The target is a DUF1643 domain-containing protein from Candidatus Bathyarchaeota archaeon.

Target sequence: MIRVTADIVDSRCVWDGPNNIYRYTLIRIWDKTKPKIAFIGLNPSVADERQDDNTVRKCINIAKRDGYGQLVMLNAYAYRSTDPKGLTCQFDVVGRFNDRYIAEETKSADKVVVAWGNHATDDRHTTLLKVLDGQQLYCFAKNNNGKPKHPLYVSLKTPLVLYSQT

Starting minibinder sequence: DEDDEDDEDEDDEDDDERKEALRKKVLKRMQKLREILKRFKRQGNTKGMYNVWFLIIMVAQNAHDKYGLDPDDEQHEVLQDADELMQ

Here is the predicted structure of the unmutated complex.
Amino acid sequence: MIRVTADIVDSRCVWDGPNNIYRYTLIRIWDKTKPKIAFIGLNPSVADERQDDNTVRKCINIAKRDGYGQLVMLNAYAYRSTDPKGLTCQFDVVGRFNDRYIAEETKSADKVVVAWGNHATDDRHTTLLKVLDGQQLYCFAKNNNGKPKHPLYVSLKTPLVLYSQT
Amino acid sequence: DEDDEDDEDEDDEDDDERKEALRKKVLKRMQKLREILKRFKRQGNTKGMYNVWFLIIMVAQNAHDKYGLDPDDEQHEVLQDADELMQ
Repeated sequence: MIRVTADIVDSRCVWDGPNNIYRYTLIRIWDKTKPKIAFIGLNPSVADERQDDNTVRKCINIAKRDGYGQLVMLNAYAYRSTDPKGLTCQFDVVGRFNDRYIAEETKSADKVVVAWGNHATDDRHTTLLKVLDGQQLYCFAKNNNGKPKHPLYVSLKTPLVLYSQT
Repeated sequence: DEDDEDDEDEDDEDDDERKEALRKKVLKRMQKLREILKRFKRQGNTKGMYNVWFLIIMVAQNAHDKYGLDPDDEQHEVLQDADELMQ
């Protein structure tokens, strides 16, 4: 468990559902005079307004490496509970407002990084690309199946490159 | 970070043993969920299958995000089985 570092001057999340079962956004700002980067991962884990997780910390470090001062973390799926009873009660794993937050936050970002990995379904991958239509997208790498590599599997030295569907 | 409850009554070798115990706990949970996924497939419960499959992925990813535990070969096998069951 990793505490938010002291240089973070704004730390926010947008939650939904009982017990914050969905996290639509996680925002970190350490320099509001610098540009904003958006990452779209697979799903939220344990990070909140006061704690990072390993994925969020890696994304912050990459953002700082590339000269960004603001980060928004988004996900292909907004559902964060691991309780099987909740899932068998027919929860929507994407989250009812997730695609709206993705569209809004990425349109205001100076760079958009797609990074949801191989476990996003083919349908979800296709839908996300439609939500992001018209935007220039970056990634760490494209996996063999055309889906973008998740931050879990990259080093801090991995550059961001243009993402193309071809 | 010290947020992982920094269990200070243990040294480096005890930390490796704790991580291995957590890895086994994660694997056992993933394996239980895989059996539920198989049952839902036999029942034709496609919504239940989708939800349980997503849980298997979340359990593995949360283990890395919370404890720094990369999936081992057995966890990769469960993930691969889960993906194949969804086809």

All structures and effects described here are predictions from a structural model and have not been verified by measurement.

The first mutant combines L33I in binder helix 1 with L55M and K66Y in helix 2, and is computed to be unfavorable. In the parent sequence, the best design so far, L33 makes no steady target contact, L55 rests against target T82, P84 and L87, and K66 lies on target V46. The mutant cannot be placed reliably on the target, so the responsible substitution is unknown.

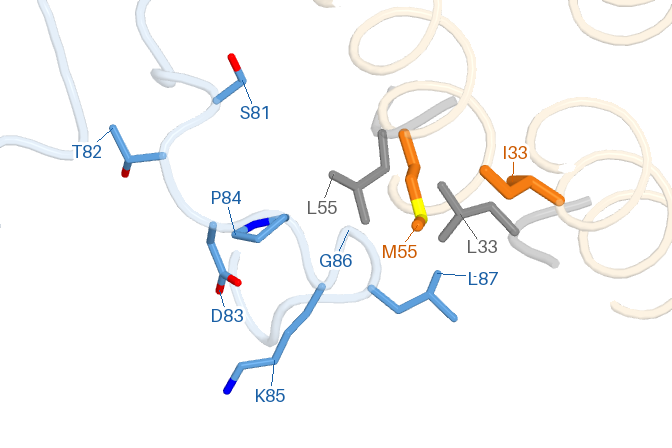
L55M and L33I with target T82, P84 and L87, showing old side chains in gray, new ones in orange and target residues in blue. Here and below, any dashes link polar atoms that lie close in one sampled model; the text counts only contacts that most of the models share.

K66E alone leaves predicted affinity about the same. Whether glutamate keeps the contact with target V46 is unclear, because the modelled complex is uncertain. The result suggests that a positive charge is not essential here, and the parent sequence is retained.

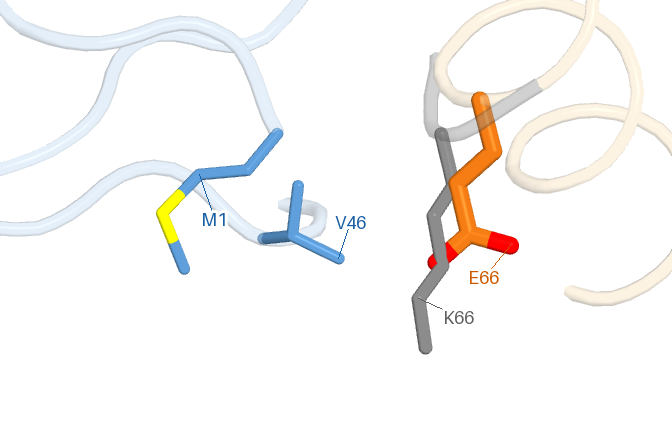
K66E beside target M1 and V46.

Pairing L55V with V59A in helix 2 has a roughly neutral predicted effect. Both side chains shrink, although only L55 has steady target contacts to lose. No dependable binding geometry emerges, and neither substitution is kept.

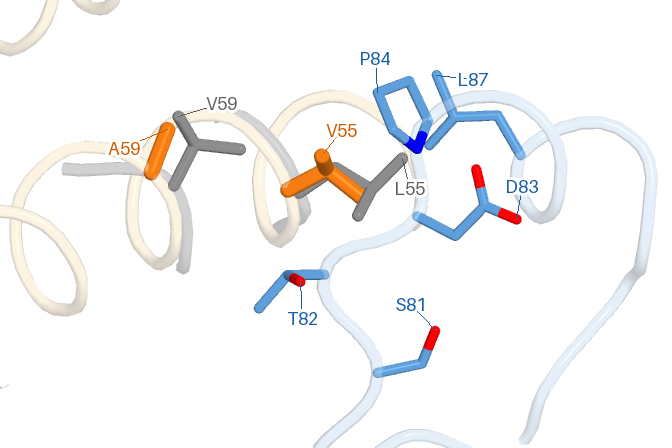
L55V and V59A near target T82, P84 and L87.

With R29G, Y50A and D65E, predicted affinity falls. In the parent sequence, R29 hydrogen-bonds to the backbone of target T82, Y50 leans on target V93, and D65 hydrogen-bonds to target N54 and T55. Removing most of two side chains and lengthening the third could disturb any of these, but the new contacts are unresolved.

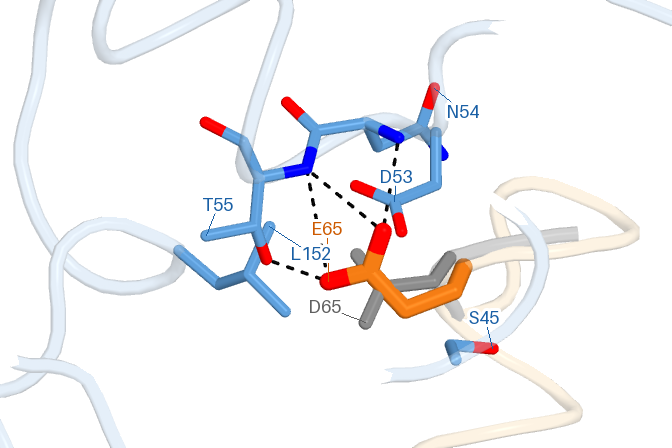
D65E among target S45, D53, N54 and T55.

The predicted effect of K47E, Q61E and D65Q, all in helix 2, is negative. K47 originally touches target Q90, while Q61 grazes target L42, N43 and H150. Glutamine at 65 removes a negative charge near target D53, but may fit target T55 less well than aspartate. Without a reliable structure, these effects cannot be separated.

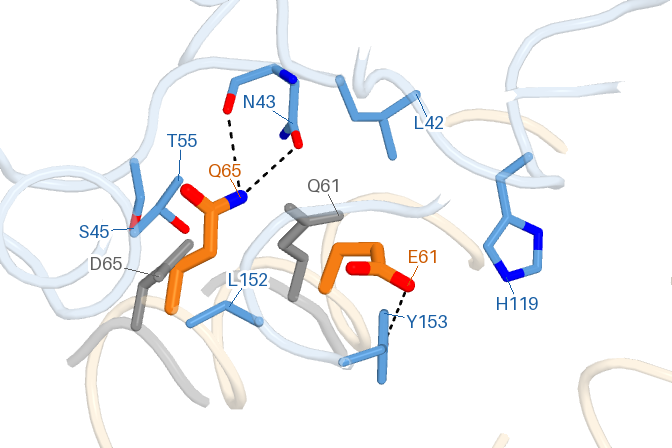
D65Q and Q61E with target L42, N43, S45 and T55.

When D4E, I36R and Q61Y are introduced together, predicted affinity rises. Positions 4, in a loop, and 36, in helix 1, have no steady target contact before or after. Y61, however, settles against target L42, H119, H150 and L152, suggesting that its ring fills space that glutamine leaves open. Binder K47 also shifts from target Q90 to F91, and binder H64 gains packing against target N54. Q61Y is the likeliest contributor, though it is not tested alone. All three substitutions enter the parent sequence.

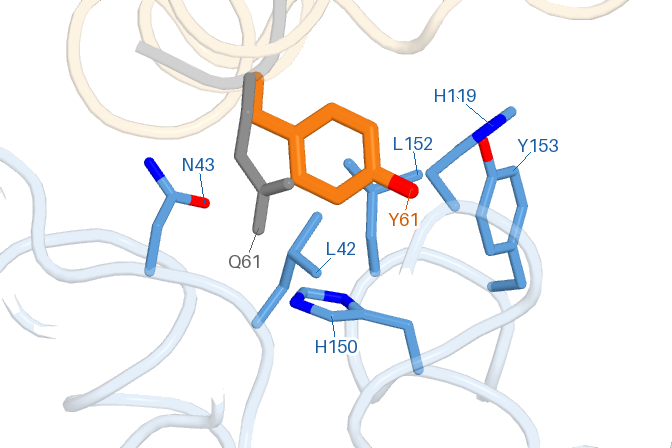
Q61Y among target L42, H119, H150 and L152.

The mutant carrying F54M, Y61P and D65N is computed to be strongly unfavorable. It gives up the F54 ring against target Y77, Y79 and V93, as well as the Y61 ring, and alters the hydrogen-bonding group at 65. Proline also lacks a backbone amide hydrogen and may distort helix 2. The model finds no convincing placement for this mutant.

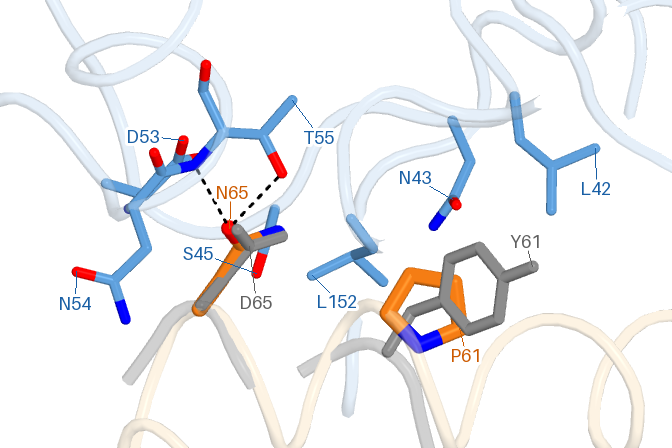
D65N and Y61P near target L42, D53, N54 and T55.

V52T, a single substitution in helix 2, has a positive predicted effect and joins the parent sequence. Threonine resembles valine in shape but carries a hydroxyl group. Neither residue steadily touches the target, and binder N51 loses its packing against target L87, so the contacts do not explain the gain.

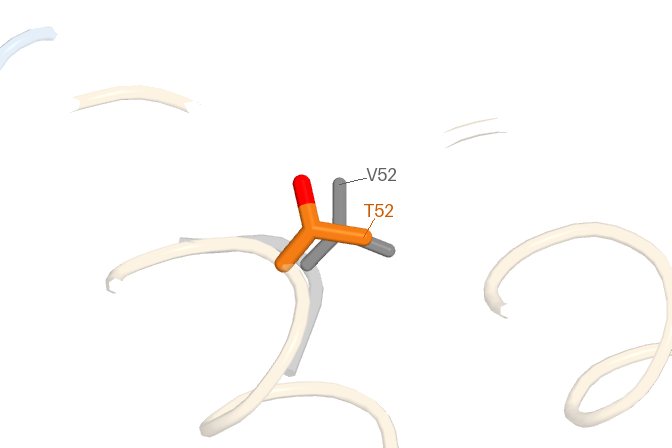
V52T, with no target residue close enough to be drawn.

Predicted affinity falls with Y50H, L55M and Y61W. H50 only brushes target V93, where tyrosine packs, and M55 keeps the contact with target L87. W61 preserves the neighbors of Y61, reaches target Y153 and hydrogen-bonds to target H150. Added contacts at one position thus do not guarantee a better design; the cost may lie in looser packing at 50 or in either of the other substitutions.

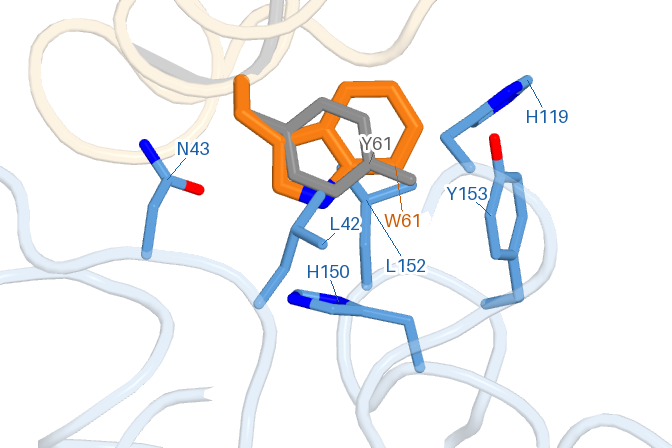
Y61W with target L42, H119, H150, L152 and Y153.

On its own, M58R in helix 2 is computed to be unfavorable. Methionine lies against target Y79, whereas arginine trades that contact for hydrogen bonds to target N43 and the backbone of target P44 and R80. These bonds probably fail to repay the lost nonpolar packing and the cost of stripping water from a charged group.

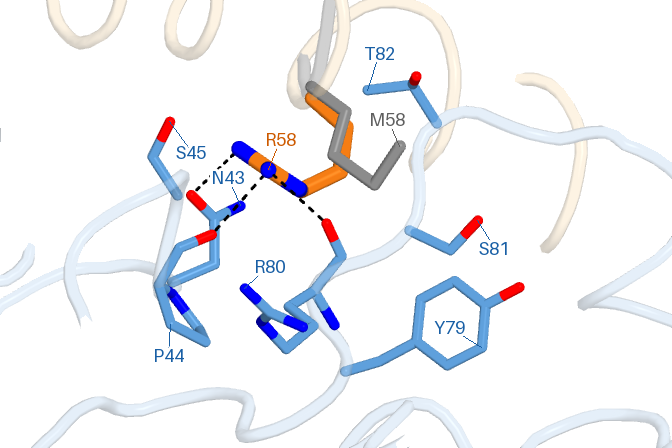
M58R among target N43, P44, Y79 and R80.

L79V in helix 3 makes predicted affinity fall sharply. Leucine only skims target H119, so the direct contact hardly accounts for so large an effect, and the mutant has no trustworthy bound arrangement. Valine is shorter, branches at the beta carbon and suits helices less well, so it may unsettle helix 3.

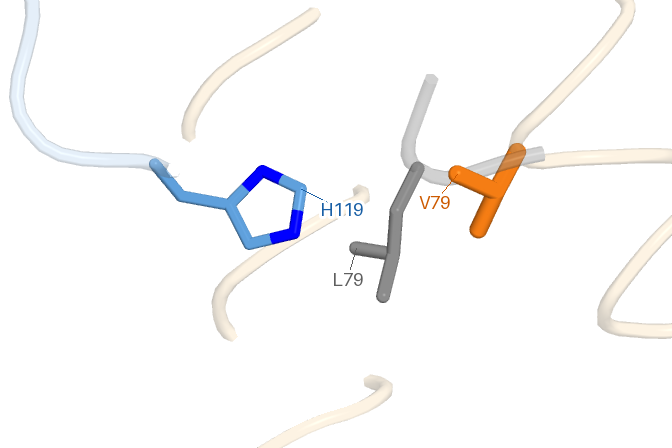
L79V beside target H119.

For E2D, L55F and D65I together, the predicted effect is strongly negative. E2 is a loop residue with no steady target contact. Phenylalanine adds bulk where L55 meets target L87, and isoleucine cannot form the side-chain hydrogen bonds that D65 offers target T55. Either could matter, but the mutant's orientation is too uncertain to tell.

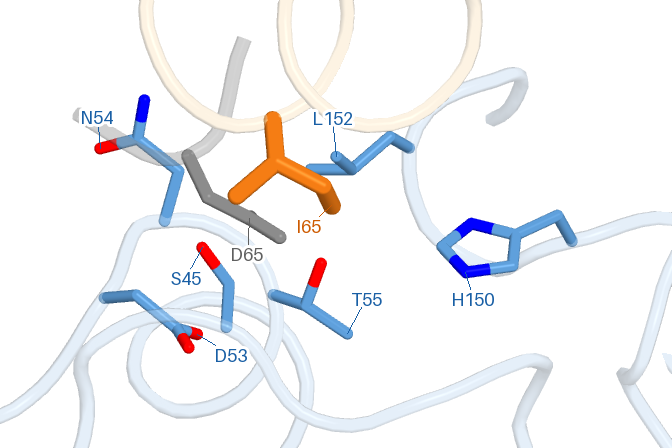
D65I near target S45, D53, N54 and T55.

Combining D1Q and E2V with L79T is computed to be highly unfavorable. The two loop positions remain without steady contacts, and T79 grazes target H119 much as leucine does. Binder Y61 gains target Y153, while binder P71 loses target L152. Taken with L79V, this suggests that short, beta-branched residues support helix 3 poorly here.

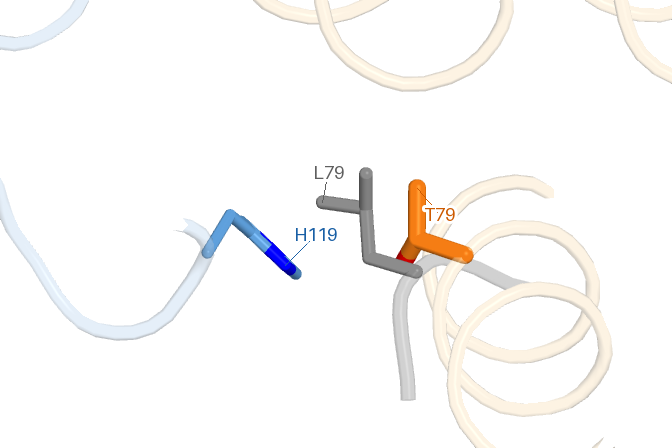
L79T next to target H119.

With K66F alone, predicted affinity falls. Phenylalanine keeps the contact with target V46 and adds target M1, while binder K47 regains target Q90. These contacts do not explain the loss. Since glutamate is tolerated in an earlier parent sequence, this position may prefer a polar residue to an aromatic ring.

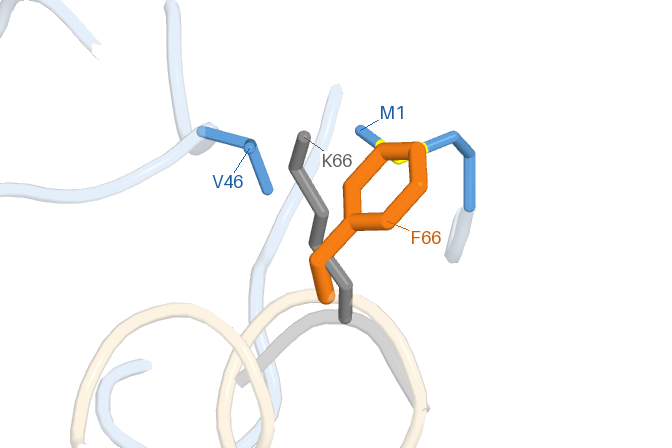
K66F with target M1 and V46.

D1N, R36Y and K66Q have a negative predicted effect. Position 1 still has no steady contact, and Q66 stays on target V46. R36 touches target L87 in the current parent sequence, but Y36 does not. Elsewhere, binder Y50 gains a hydrogen bond to target Y77, while binder F54, P71 and H76 lose target Y79, L152 and Y153, respectively. The cost may therefore be spread across the interface.

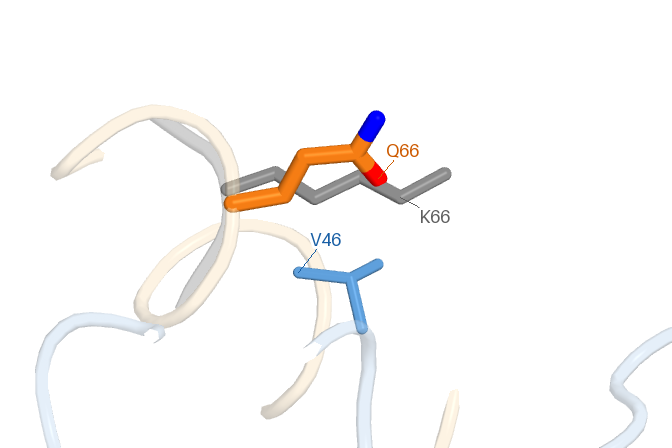
K66Q beside target V46.

The pair G48M and H64Y in helix 2 is computed to be favorable. Glycine makes no steady contact, whereas methionine reaches target T88 and C89 and generally suits a helix better. Y64 preserves histidine's contacts with target N54 and L152 and adds a hydrogen bond to target K58. Binder H76 also gains a hydrogen bond to target Y153. Either substitution may contribute, and both pass into the parent sequence.

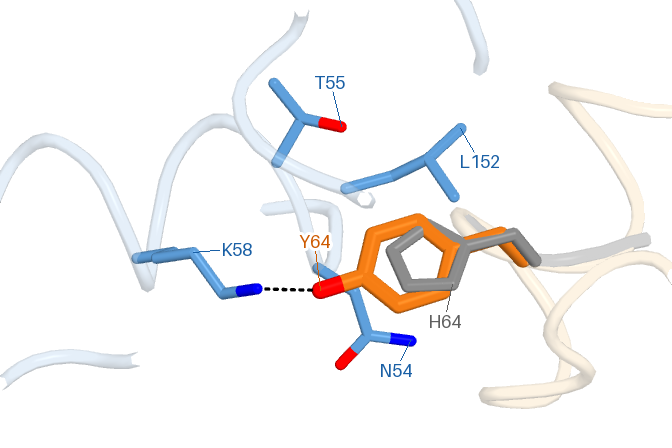
H64Y among target N54, T55, K58 and L152.

Introducing D7S, F54I and L55V lowers predicted affinity. Loop position 7 has no steady contact in either form, and I54 keeps target Y77, Y79 and V93 as neighbors. V55 retains target L87 but loses target T82, as do binder R29 and M58. Loosening around that threonine is a plausible cause, although losing the aromatic ring may also count.

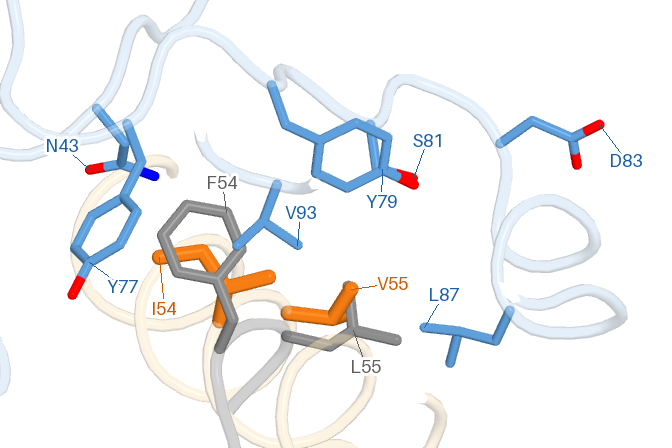
F54I and L55V with target Y77, Y79, L87 and V93.

With E10D, H76Y and D83K, predicted affinity falls steeply. Loop position 10 has no steady contact before or after. In helix 3, Y76 still lies against target Y153 but loses histidine's hydrogen bond to it. K83 gives up aspartate's hydrogen bond to target H119 and brings a positive charge near target K147. Lost bonds and repulsion probably both contribute, and the parent sequence stands.

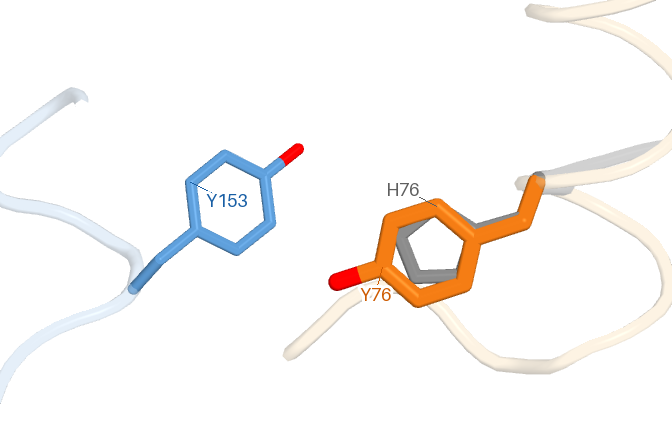
H76Y beside target Y153.

The best design overall carries D4E, I36R, G48M, V52T, Q61Y and H64Y. It is computed to be far more favorable than the starting design, and its interface is predicted with confidence.

Final sequence: DEDEEDDEDEDDEDDDERKEALRKKVLKRMQKLRERLKRFKRQGNTKMMYNTWFLIIMVAYNAYDKYGLDPDDEQHEVLQDADELMQ

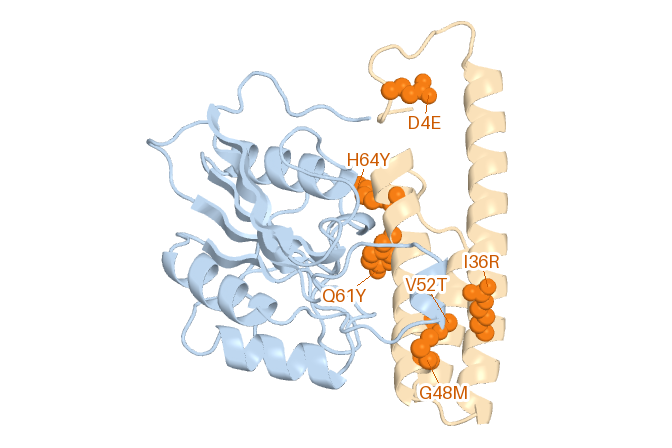
The final complex, with the target in pale blue, the binder in pale orange and side chains that differ from the start as orange spheres.

Against this target, the predictions favor a binder whose helix 2 presents large nonpolar and aromatic side chains. F54 meets target Y77, Y79 and V93, L55 meets target T82 and L87, and uncharged M58 lies along target Y79 to T82. W53 and I57 cover target H119, while Y61 sits among target L42, H119, H150 and L152. M48 and Y64, favored as a pair, extend this face to target T88, C89 and K58. Threonine is preferred to valine at 52, for reasons the contacts do not reveal.

Polar binder residues complete the modelled interface: R29 bonds to the backbone of target T82, N62 to target N43 and S45, D65 to target N54 and T55, H76 to target Y153, and D83 to target H119. The predictions also favor keeping leucine at 79. Single substitutions argue against arginine at 58, phenylalanine at 66 and especially valine at 79. Combined substitutions argue, less specifically, against proline at 61, threonine at 79, lysine at 83 and replacing D65.